The target is deoxycytidylate deaminase.

Target sequence: MTELKRDQAWWDRHFLGVAKAVANASKDPSTKIGAIIVRPDRSEVSQGYNGFPKGIADTAERLNDRDQKLELVIHGEENALLKAHENVSGCTMYVWPLFSCAKCALKIIQSGITRVVSPPATQERWKASYEKAMALYDEAGVAYTFIEGEI

Starting minibinder sequence: QELNIGEDPEVAAMINAIYKKHRFDFDDRQAFHLNIYKLMDQYGDRLTPRQRLEEAARRVLEARQ

Backbone model:
Amino acid sequence: MTELKRDQAWWDRHFLGVAKAVANASKDPSTKIGAIIVRPDRSEVSQGYNGFPKGIADTAERLNDRDQKLELVIHGEENALLKAHENVSGCTMYVWPLFSCAKCALKIIQSGITRVVSPPATQERWKASYEKAMALYDEAGVAYTFIEGEI
Amino acid sequence: QELNIGEDPEVAAMINAIYKKHRFDFDDRQAFHLNIYKLMDQYGDRLTPRQRLEEAARRVLEARQ
């Protein structure tokens, strides 16, 4: 009798789909980012989406003023890390719909996360930051996986 | 044998060696990882980890032409 197994690719599509659903909670009018942290045994640690910190009001004025928004916003990746409330060494982070910026990559490395999964890093306006993030991951030994297609 | 990226130091070492051997830039590394993923979908555990990584690299090199 053959055992039914799901490989890493199946789980990666599954959890990237969860990150996509998490992104829908973001109130950002431009880009909605969702992230989740998952243990090697496929249990979930935490979720995060981009938004203002708890206790800072989500007013339309702040959300629609780019300068104020960028000063107050916490990235989805950062929120997932902050909400983990445990050591995430060896975990995988799934991020939708973007790859890591350089600053988030530093925090992800410091946390002990060993792999990041996202859609392909194709957004031209952020390519320089993505290249820096990839170089940082390569230096630190953090793996990355890109999943294309419908999620 | 299943290829588990991010969980096996030997897999990480093989990937880094491939990057250096072929001087993969950002676009090459992205294409390389997309091909690893396609090969995992196509073949599951019928290829060894080394075979999957080497075939993924071969596909990137072939597409450069």

All structures and binding effects described here are predicted by computation, and none has been measured.

## Step 1: position 2

The first replacement is E to Q at position 2, a binder loop residue that rests against target D7. The variant underperforms the starting design in silico and is dropped. Its placement on the target is uncertain, so contacts cannot show why the neutral amide does worse.

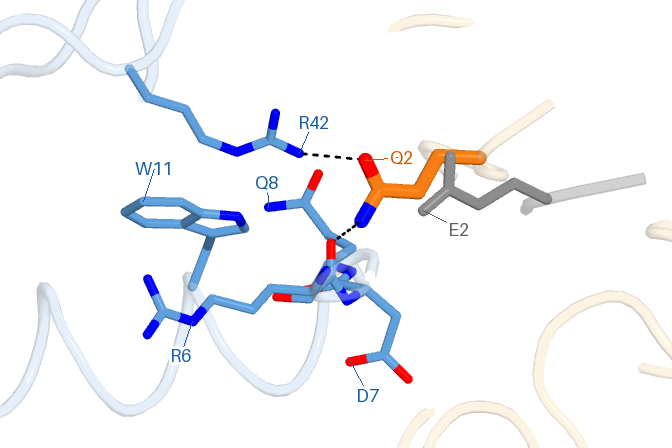
E to Q at position 2 near target D7 and Q8, with the old side chain in gray, the new one in orange and target residues in blue. In every panel, a dashed line is a polar contact in that particular model; the text goes by what most predictions agree on, which may be fewer bonds.

## Step 2: position 2

E to L at position 2 puts a hydrophobic side chain where glutamate meets target D7. This is predicted to weaken binding, and E2 stays. No reliable bound structure emerges, though leucine may be a poor match for these polar surroundings.

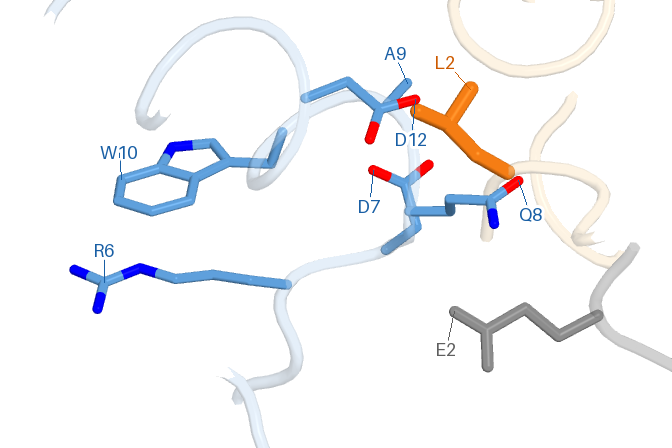
E to L at position 2, overlaid on the earlier pose near target R6, D7 and Q8.

## Step 3: position 3

L to F at position 3 enlarges a loop residue that only grazes target Q8. Predicted binding weakens, so leucine is kept. The variant cannot be placed with certainty, and the cause remains open.

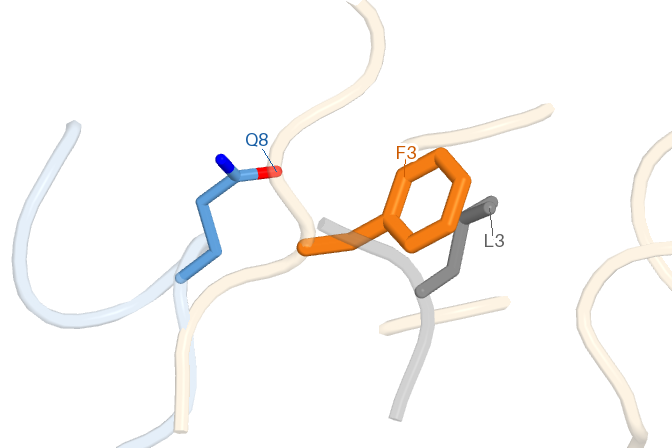
L to F at position 3, overlaid on the earlier pose beside target Q8.

## Step 4: position 2

E to D at position 2 shortens the side chain lying against target D7 while keeping its charge. It underperforms the starting design by a wide margin in silico, with no dependable binding arrangement. Negative charge alone is apparently not what glutamate supplies here; length or loop shape may matter.

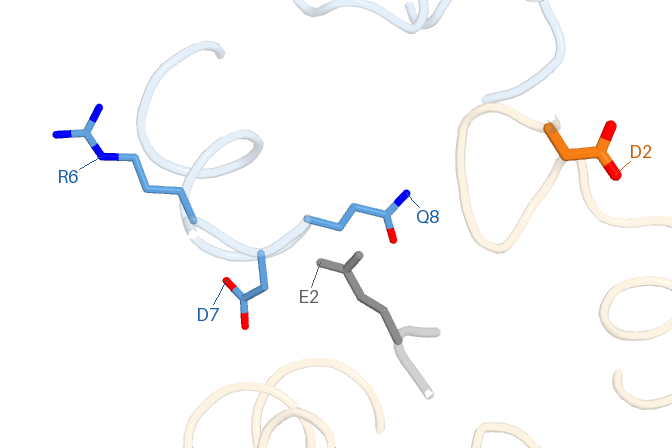
E to D at position 2, overlaid on the earlier pose near target R6, D7 and Q8.

## Step 5: position 33

H to F at position 33 changes a helix 2 residue that leans on target Y144 and hydrogen-bonds to its backbone. The replacement is predicted to weaken binding greatly and is discarded. The new contacts are uncertain, but phenylalanine cannot form that hydrogen bond, and this design may have nothing to compensate.

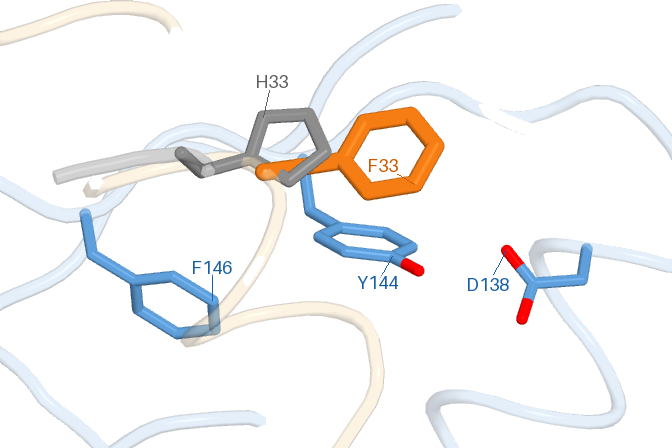
H to F at position 33, overlaid on the earlier pose near target D138, Y144 and F146.

## Step 6: position 41

D to Q at position 41 neutralizes the helix 2 residue that forms a salt bridge with target R13. In silico, the variant heavily underperforms the starting design. It has no well-defined position on the target, suggesting that the charge pair helps anchor this end of the helix.

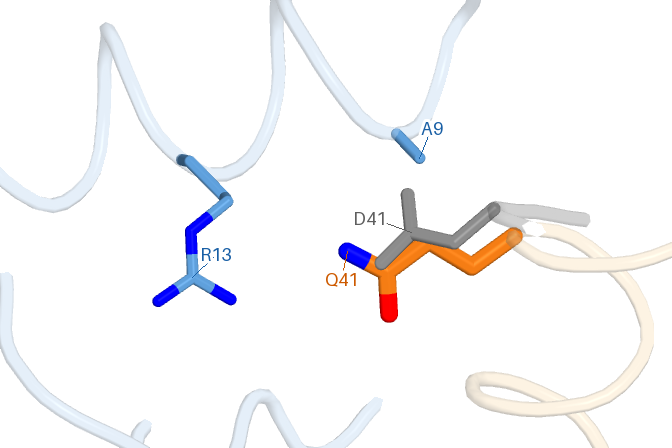
D to Q at position 41, with target A9 and R13.

## Step 7: position 26

F to V at position 26 removes a helix 2 ring nestled among target K127, Y130, E131 and M134. Binding is predicted to weaken sharply, and the starting design remains the best design so far. The bound geometry is unclear. Valine is probably too short to cover this patch, and its branching suits helices poorly.

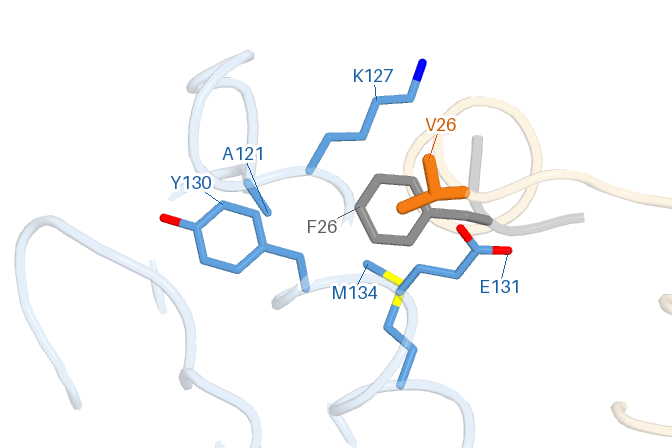
F to V at position 26, among target K127, Y130, E131 and M134.

## Step 8: position 16

N to Q at position 16 lengthens a helix 1 residue that has no lasting contact with the target. The variant outperforms the starting design in silico and becomes the best design so far. Q16 hydrogen-bonds to target D138, probably because the extra methylene brings its amide within reach. Binder F26 also trades contact with target K127 for F146, while binder I5 stops packing against target R115.

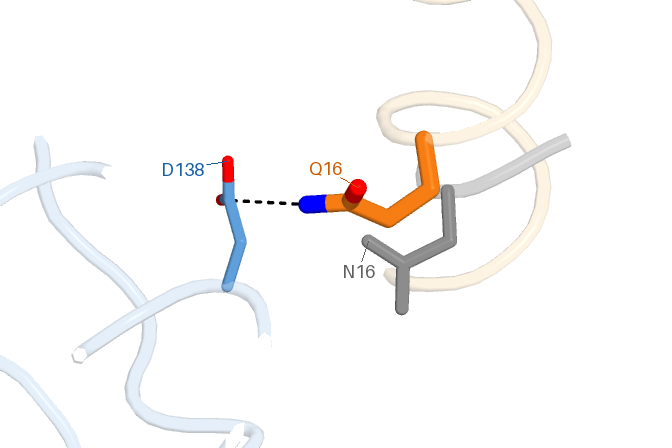
N to Q at position 16, beside target D138.

## Step 9: position 19

Y to F at position 19 removes the hydroxyl from a helix 1 residue that, in the Q16 design, just brushes target Y144. This is predicted to weaken binding, so tyrosine stays. F19 likewise makes only marginal contact, and binder F26 loses target F146. The ring seems to gain no packing that would offset the missing hydroxyl.

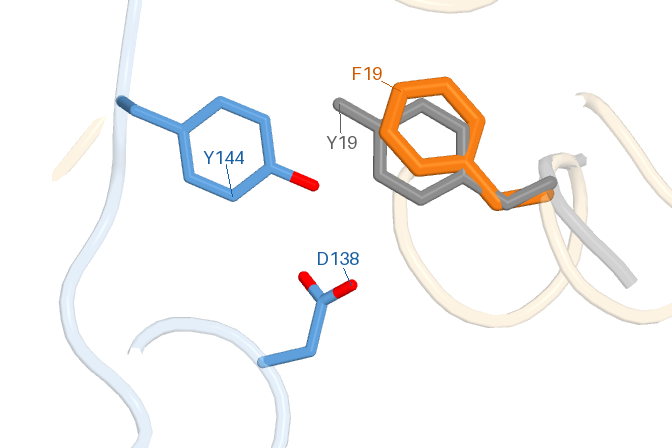
Y to F at position 19, with target D138 and Y144.

## Step 10: positions 3, 15 and 16

This step combines L to V at position 3, I to V at position 15 and Q to S at position 16. L3 skims target Q8, I15 in helix 1 has no consistent target partner, and Q16 hydrogen-bonds to target D138. The combination greatly underperforms the best design so far in silico, without a trustworthy bound structure. Serine may be too short to reach D138, but the three effects cannot be separated.

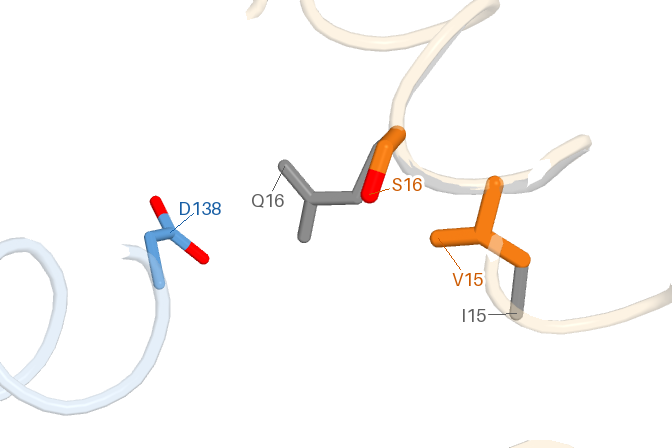
Q to S at position 16 and I to V at position 15, overlaid on the earlier pose near target D138.

## Step 11: position 12

A to W at position 12 puts a large ring on helix 1, where alanine makes no stable target contact. The replacement is predicted to strengthen binding and is carried forward with Q16. W12 lies against target A143 and Y144, probably burying surface that alanine cannot reach.

Binder E7 gains a hydrogen bond to target Q8, and binder Y19 and F26 settle against target Y144 and K127, respectively. In exchange, binder F26 loses target F146, binder H33 loses its bond to the target Y144 backbone, and binder Y37 no longer packs against target D12.

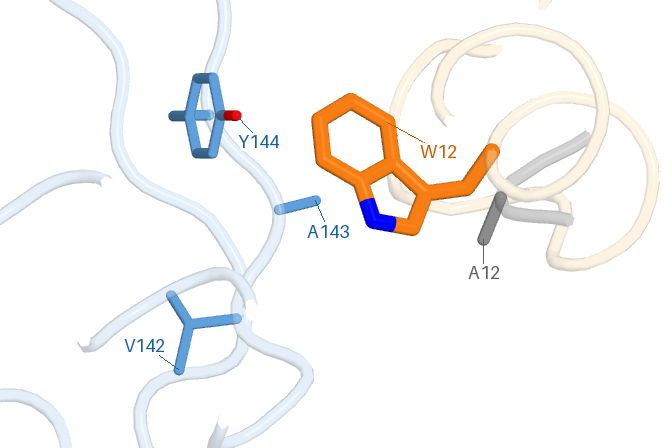
A to W at position 12, with target V142, A143 and Y144.

## Step 12: position 33

H to F at position 33 is now made in the W12 design, where histidine touches target T145 and F146 and hydrogen-bonds to T145. The variant underperforms by a large margin in silico and is dropped. F33 contacts target Y144, T145 and F146, but binder E7 loses its bond to target Q8 and binder F26 loses target F99. The ring's packing apparently does not repay these losses and the missing histidine hydrogen bond.

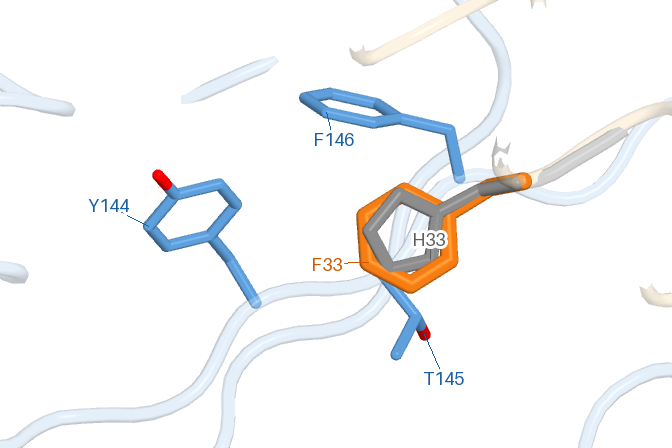
H to F at position 33, with target Y144, T145 and F146.

## Step 13: position 47

L to A at position 47 trims a loop residue with no persistent target contact. Binding is predicted to weaken, and leucine is retained. Alanine does not engage the target either, so contacts offer no explanation. Leucine may support the binder's own fold.

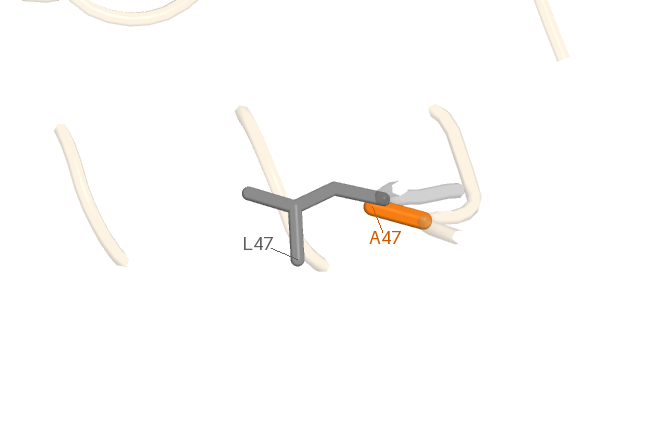
L to A at position 47, with the old binder overlaid on the new pose and no target residue close enough to draw.

## Step 14: position 22

H to N at position 22 alters a helix 1 residue that lacks a regular target partner. Predicted binding is essentially unchanged, and histidine stays. N22 also finds no partner, which may explain the tolerance, while binder F26 swaps target K127 for F146.

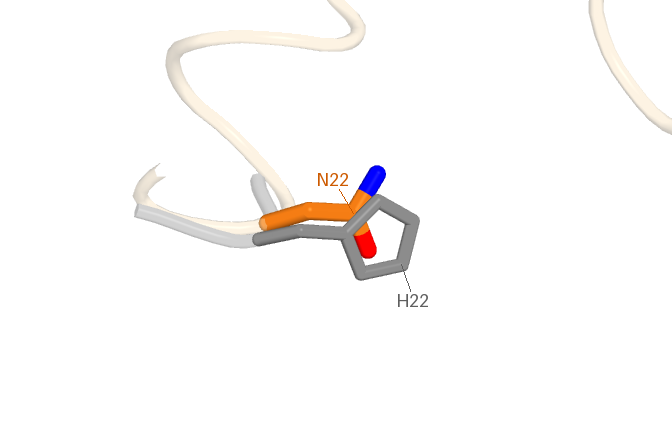
H to N at position 22, with no target residue near enough to show.

## Step 15: position 19

Y to F at position 19 returns, this time with the tyrosine seated against target Y144. It is predicted to weaken binding substantially and is not kept. F19 only grazes Y144, and binder E7 and F26 lose their links to target Q8 and F99, respectively. Binder H33 regains packing and a backbone hydrogen bond at target Y144, and binder Q30 packs against target A121. The hydroxyl may influence how this design's side chains arrange around Y144.

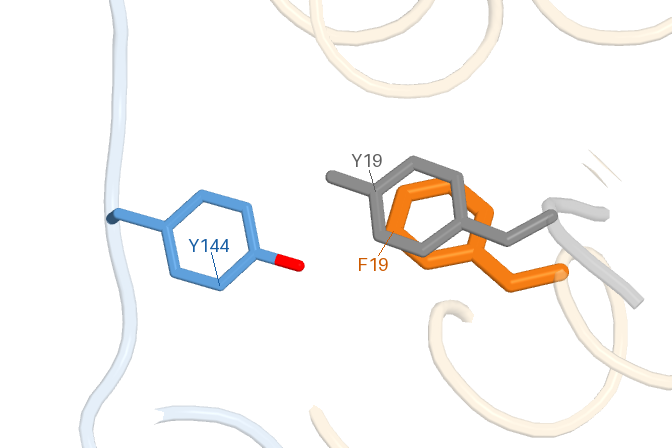
Y to F at position 19, beside target Y144.

## Step 16: position 29

R to H at position 29 changes a helix 2 residue that lies along target M134, forms a salt bridge with D138 and hydrogen-bonds to Y144. In silico it severely underperforms the best design so far. Its bound arrangement is unresolved, but histidine, shorter and mostly neutral, is unlikely to do all three jobs.

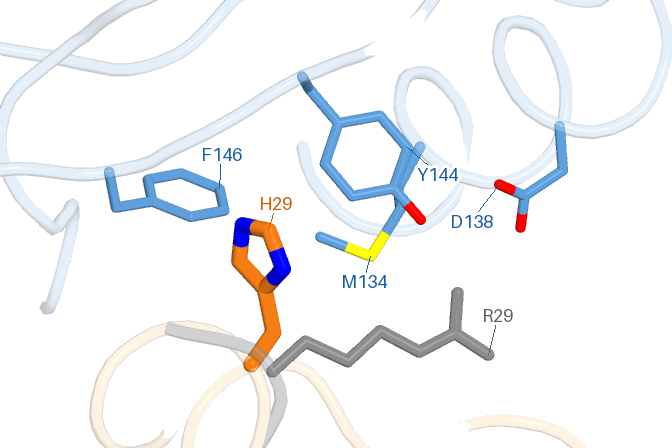
R to H at position 29, overlaid on the earlier pose near target M134, D138 and Y144.

## Step 17: positions 2, 19 and 33

This step combines E to A at position 2, Y to F at position 19 and H to F at position 33. E2 now only brushes target D7 and Q8, and Y19 rests on target Y144. H33 touches target T145 and F146 and hydrogen-bonds to T145. The combination outperforms the best design so far in silico, and all three replacements are carried forward.

A2 has no lasting target contact, F19 rests on target Y144, and F33 spans target Y144, T145 and F146. Binder Q30 gains packing against target A121, binder Y37 moves its hydrogen bond from target D12 to T145, and binder Q16 loses its bond to target D138.

Each phenylalanine underperforms in silico when introduced alone. Together they may form a continuous nonpolar surface around Y144, whereas either alone might strand a polar neighbor. No variant tests the pair without A2, however, so the gain belongs to the whole set.

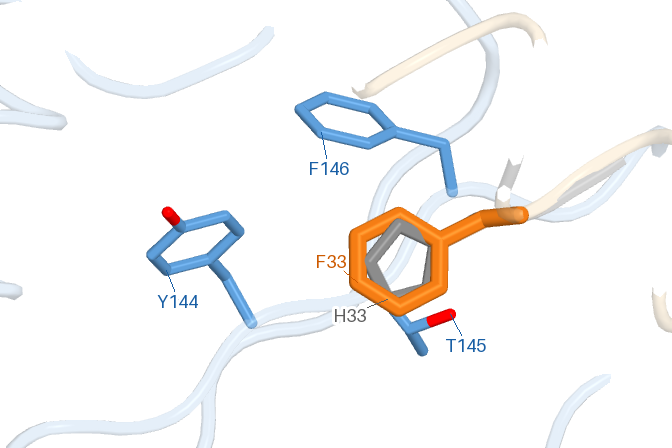
H to F at position 33, alongside target Y144, T145 and F146.

## Step 18: position 26

F to M at position 26 exchanges the ring touching target F99, Y130, E131 and M134 for a flexible chain. Predicted binding weakens greatly, so F26 stays. No convincing placement is found. Taken with the valine result, this suggests that the patch needs a broad, rigid ring as well as hydrophobicity.

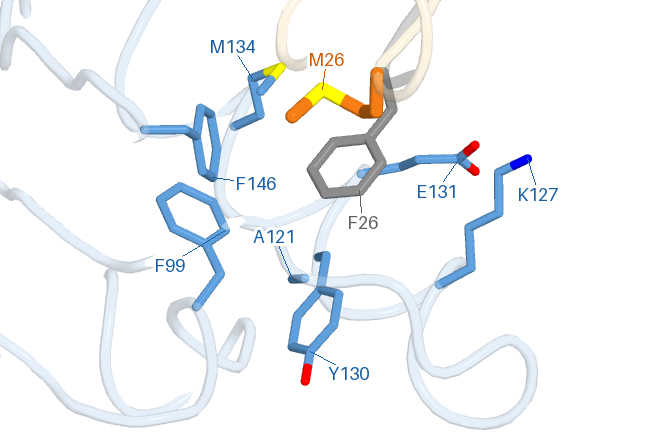
F to M at position 26, overlaid on the earlier pose among target F99, Y130, E131 and M134.

## Step 19: positions 3, 4 and 27

The replacements are L to F at position 3, N to Y at position 4 and D to N at position 27. Binder loop residues L3 and N4 lightly touch target Q8, while D27 in helix 2 forms a salt bridge with target K127. The set is predicted to weaken binding and is dropped.

Y4 rests against Q8, F3 still only skims it, and N27 hardly meets K127. Binder Y37 gains a hydrogen bond to target D12 and contact with target F146, while binder E7 loses its bond to target Q8. The lost salt bridge may outweigh the added packing, though no replacement is isolated in this design.

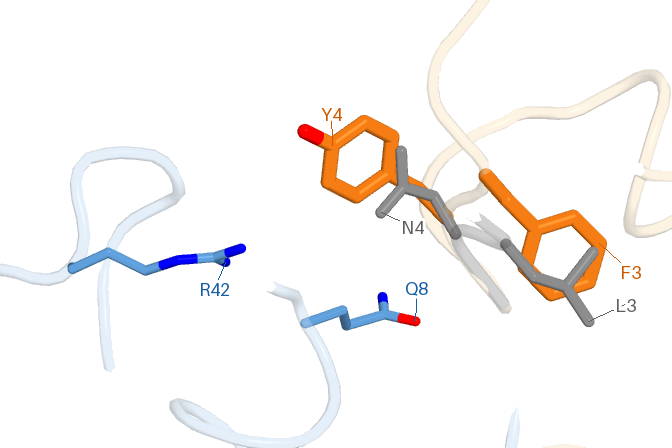
N to Y at position 4 and L to F at position 3, with target Q8 and R42.

## What the predictions favor

The best design overall comes from step 17 and far outperforms the start in silico. It differs from the start by A2, W12, Q16, F19 and F33.

Final sequence: QALNIGEDPEVWAMIQAIFKKHRFDFDDRQAFFLNIYKLMDQYGDRLTPRQRLEEAARRVLEARQ

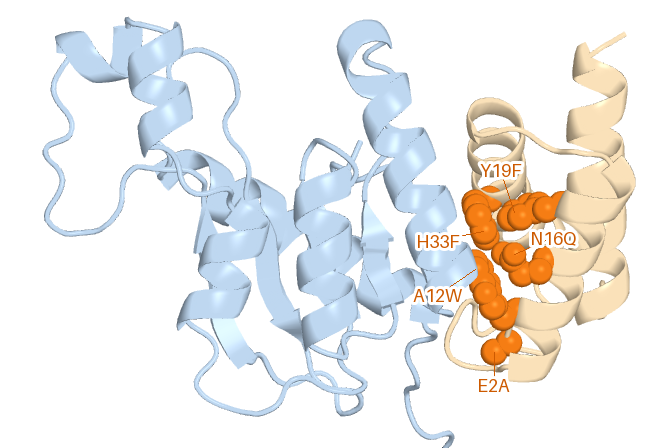
The whole final complex, with the target in pale blue, the binder in pale orange and side chains that differ from the start as orange spheres.

The predictions favor an aromatic center. Binder W12, F19 and F33 cover the target strand from A143 to F146, and binder F26 sits among target F99, Y130, E131 and M134. Three binder residues that are never varied extend this surface: Q30 meets target P120, A121 and F146, L34 meets target P120 and I147, and Y37 meets target A9, T145 and I147.

Around that center, the models favor complementary charges. Binder E7, D27, R29 and D41 pair with target R42, K127, D138 and R13, respectively, with single replacements supporting the roles of R29 and D41. Binder I5 adds backbone hydrogen bonds to target Q8 and R115. Glutamine is favored over asparagine at position 16 where tested, although its hydrogen bond does not persist in the final design.

The predictions argue against a small or flexible side chain at position 26, removing the charge at 29 or 41, and trimming L47 merely because it lacks target contacts. They also disfavor phenylalanine at 19 or 33 alone: these rings are favored only when introduced together, in a design that also carries A2.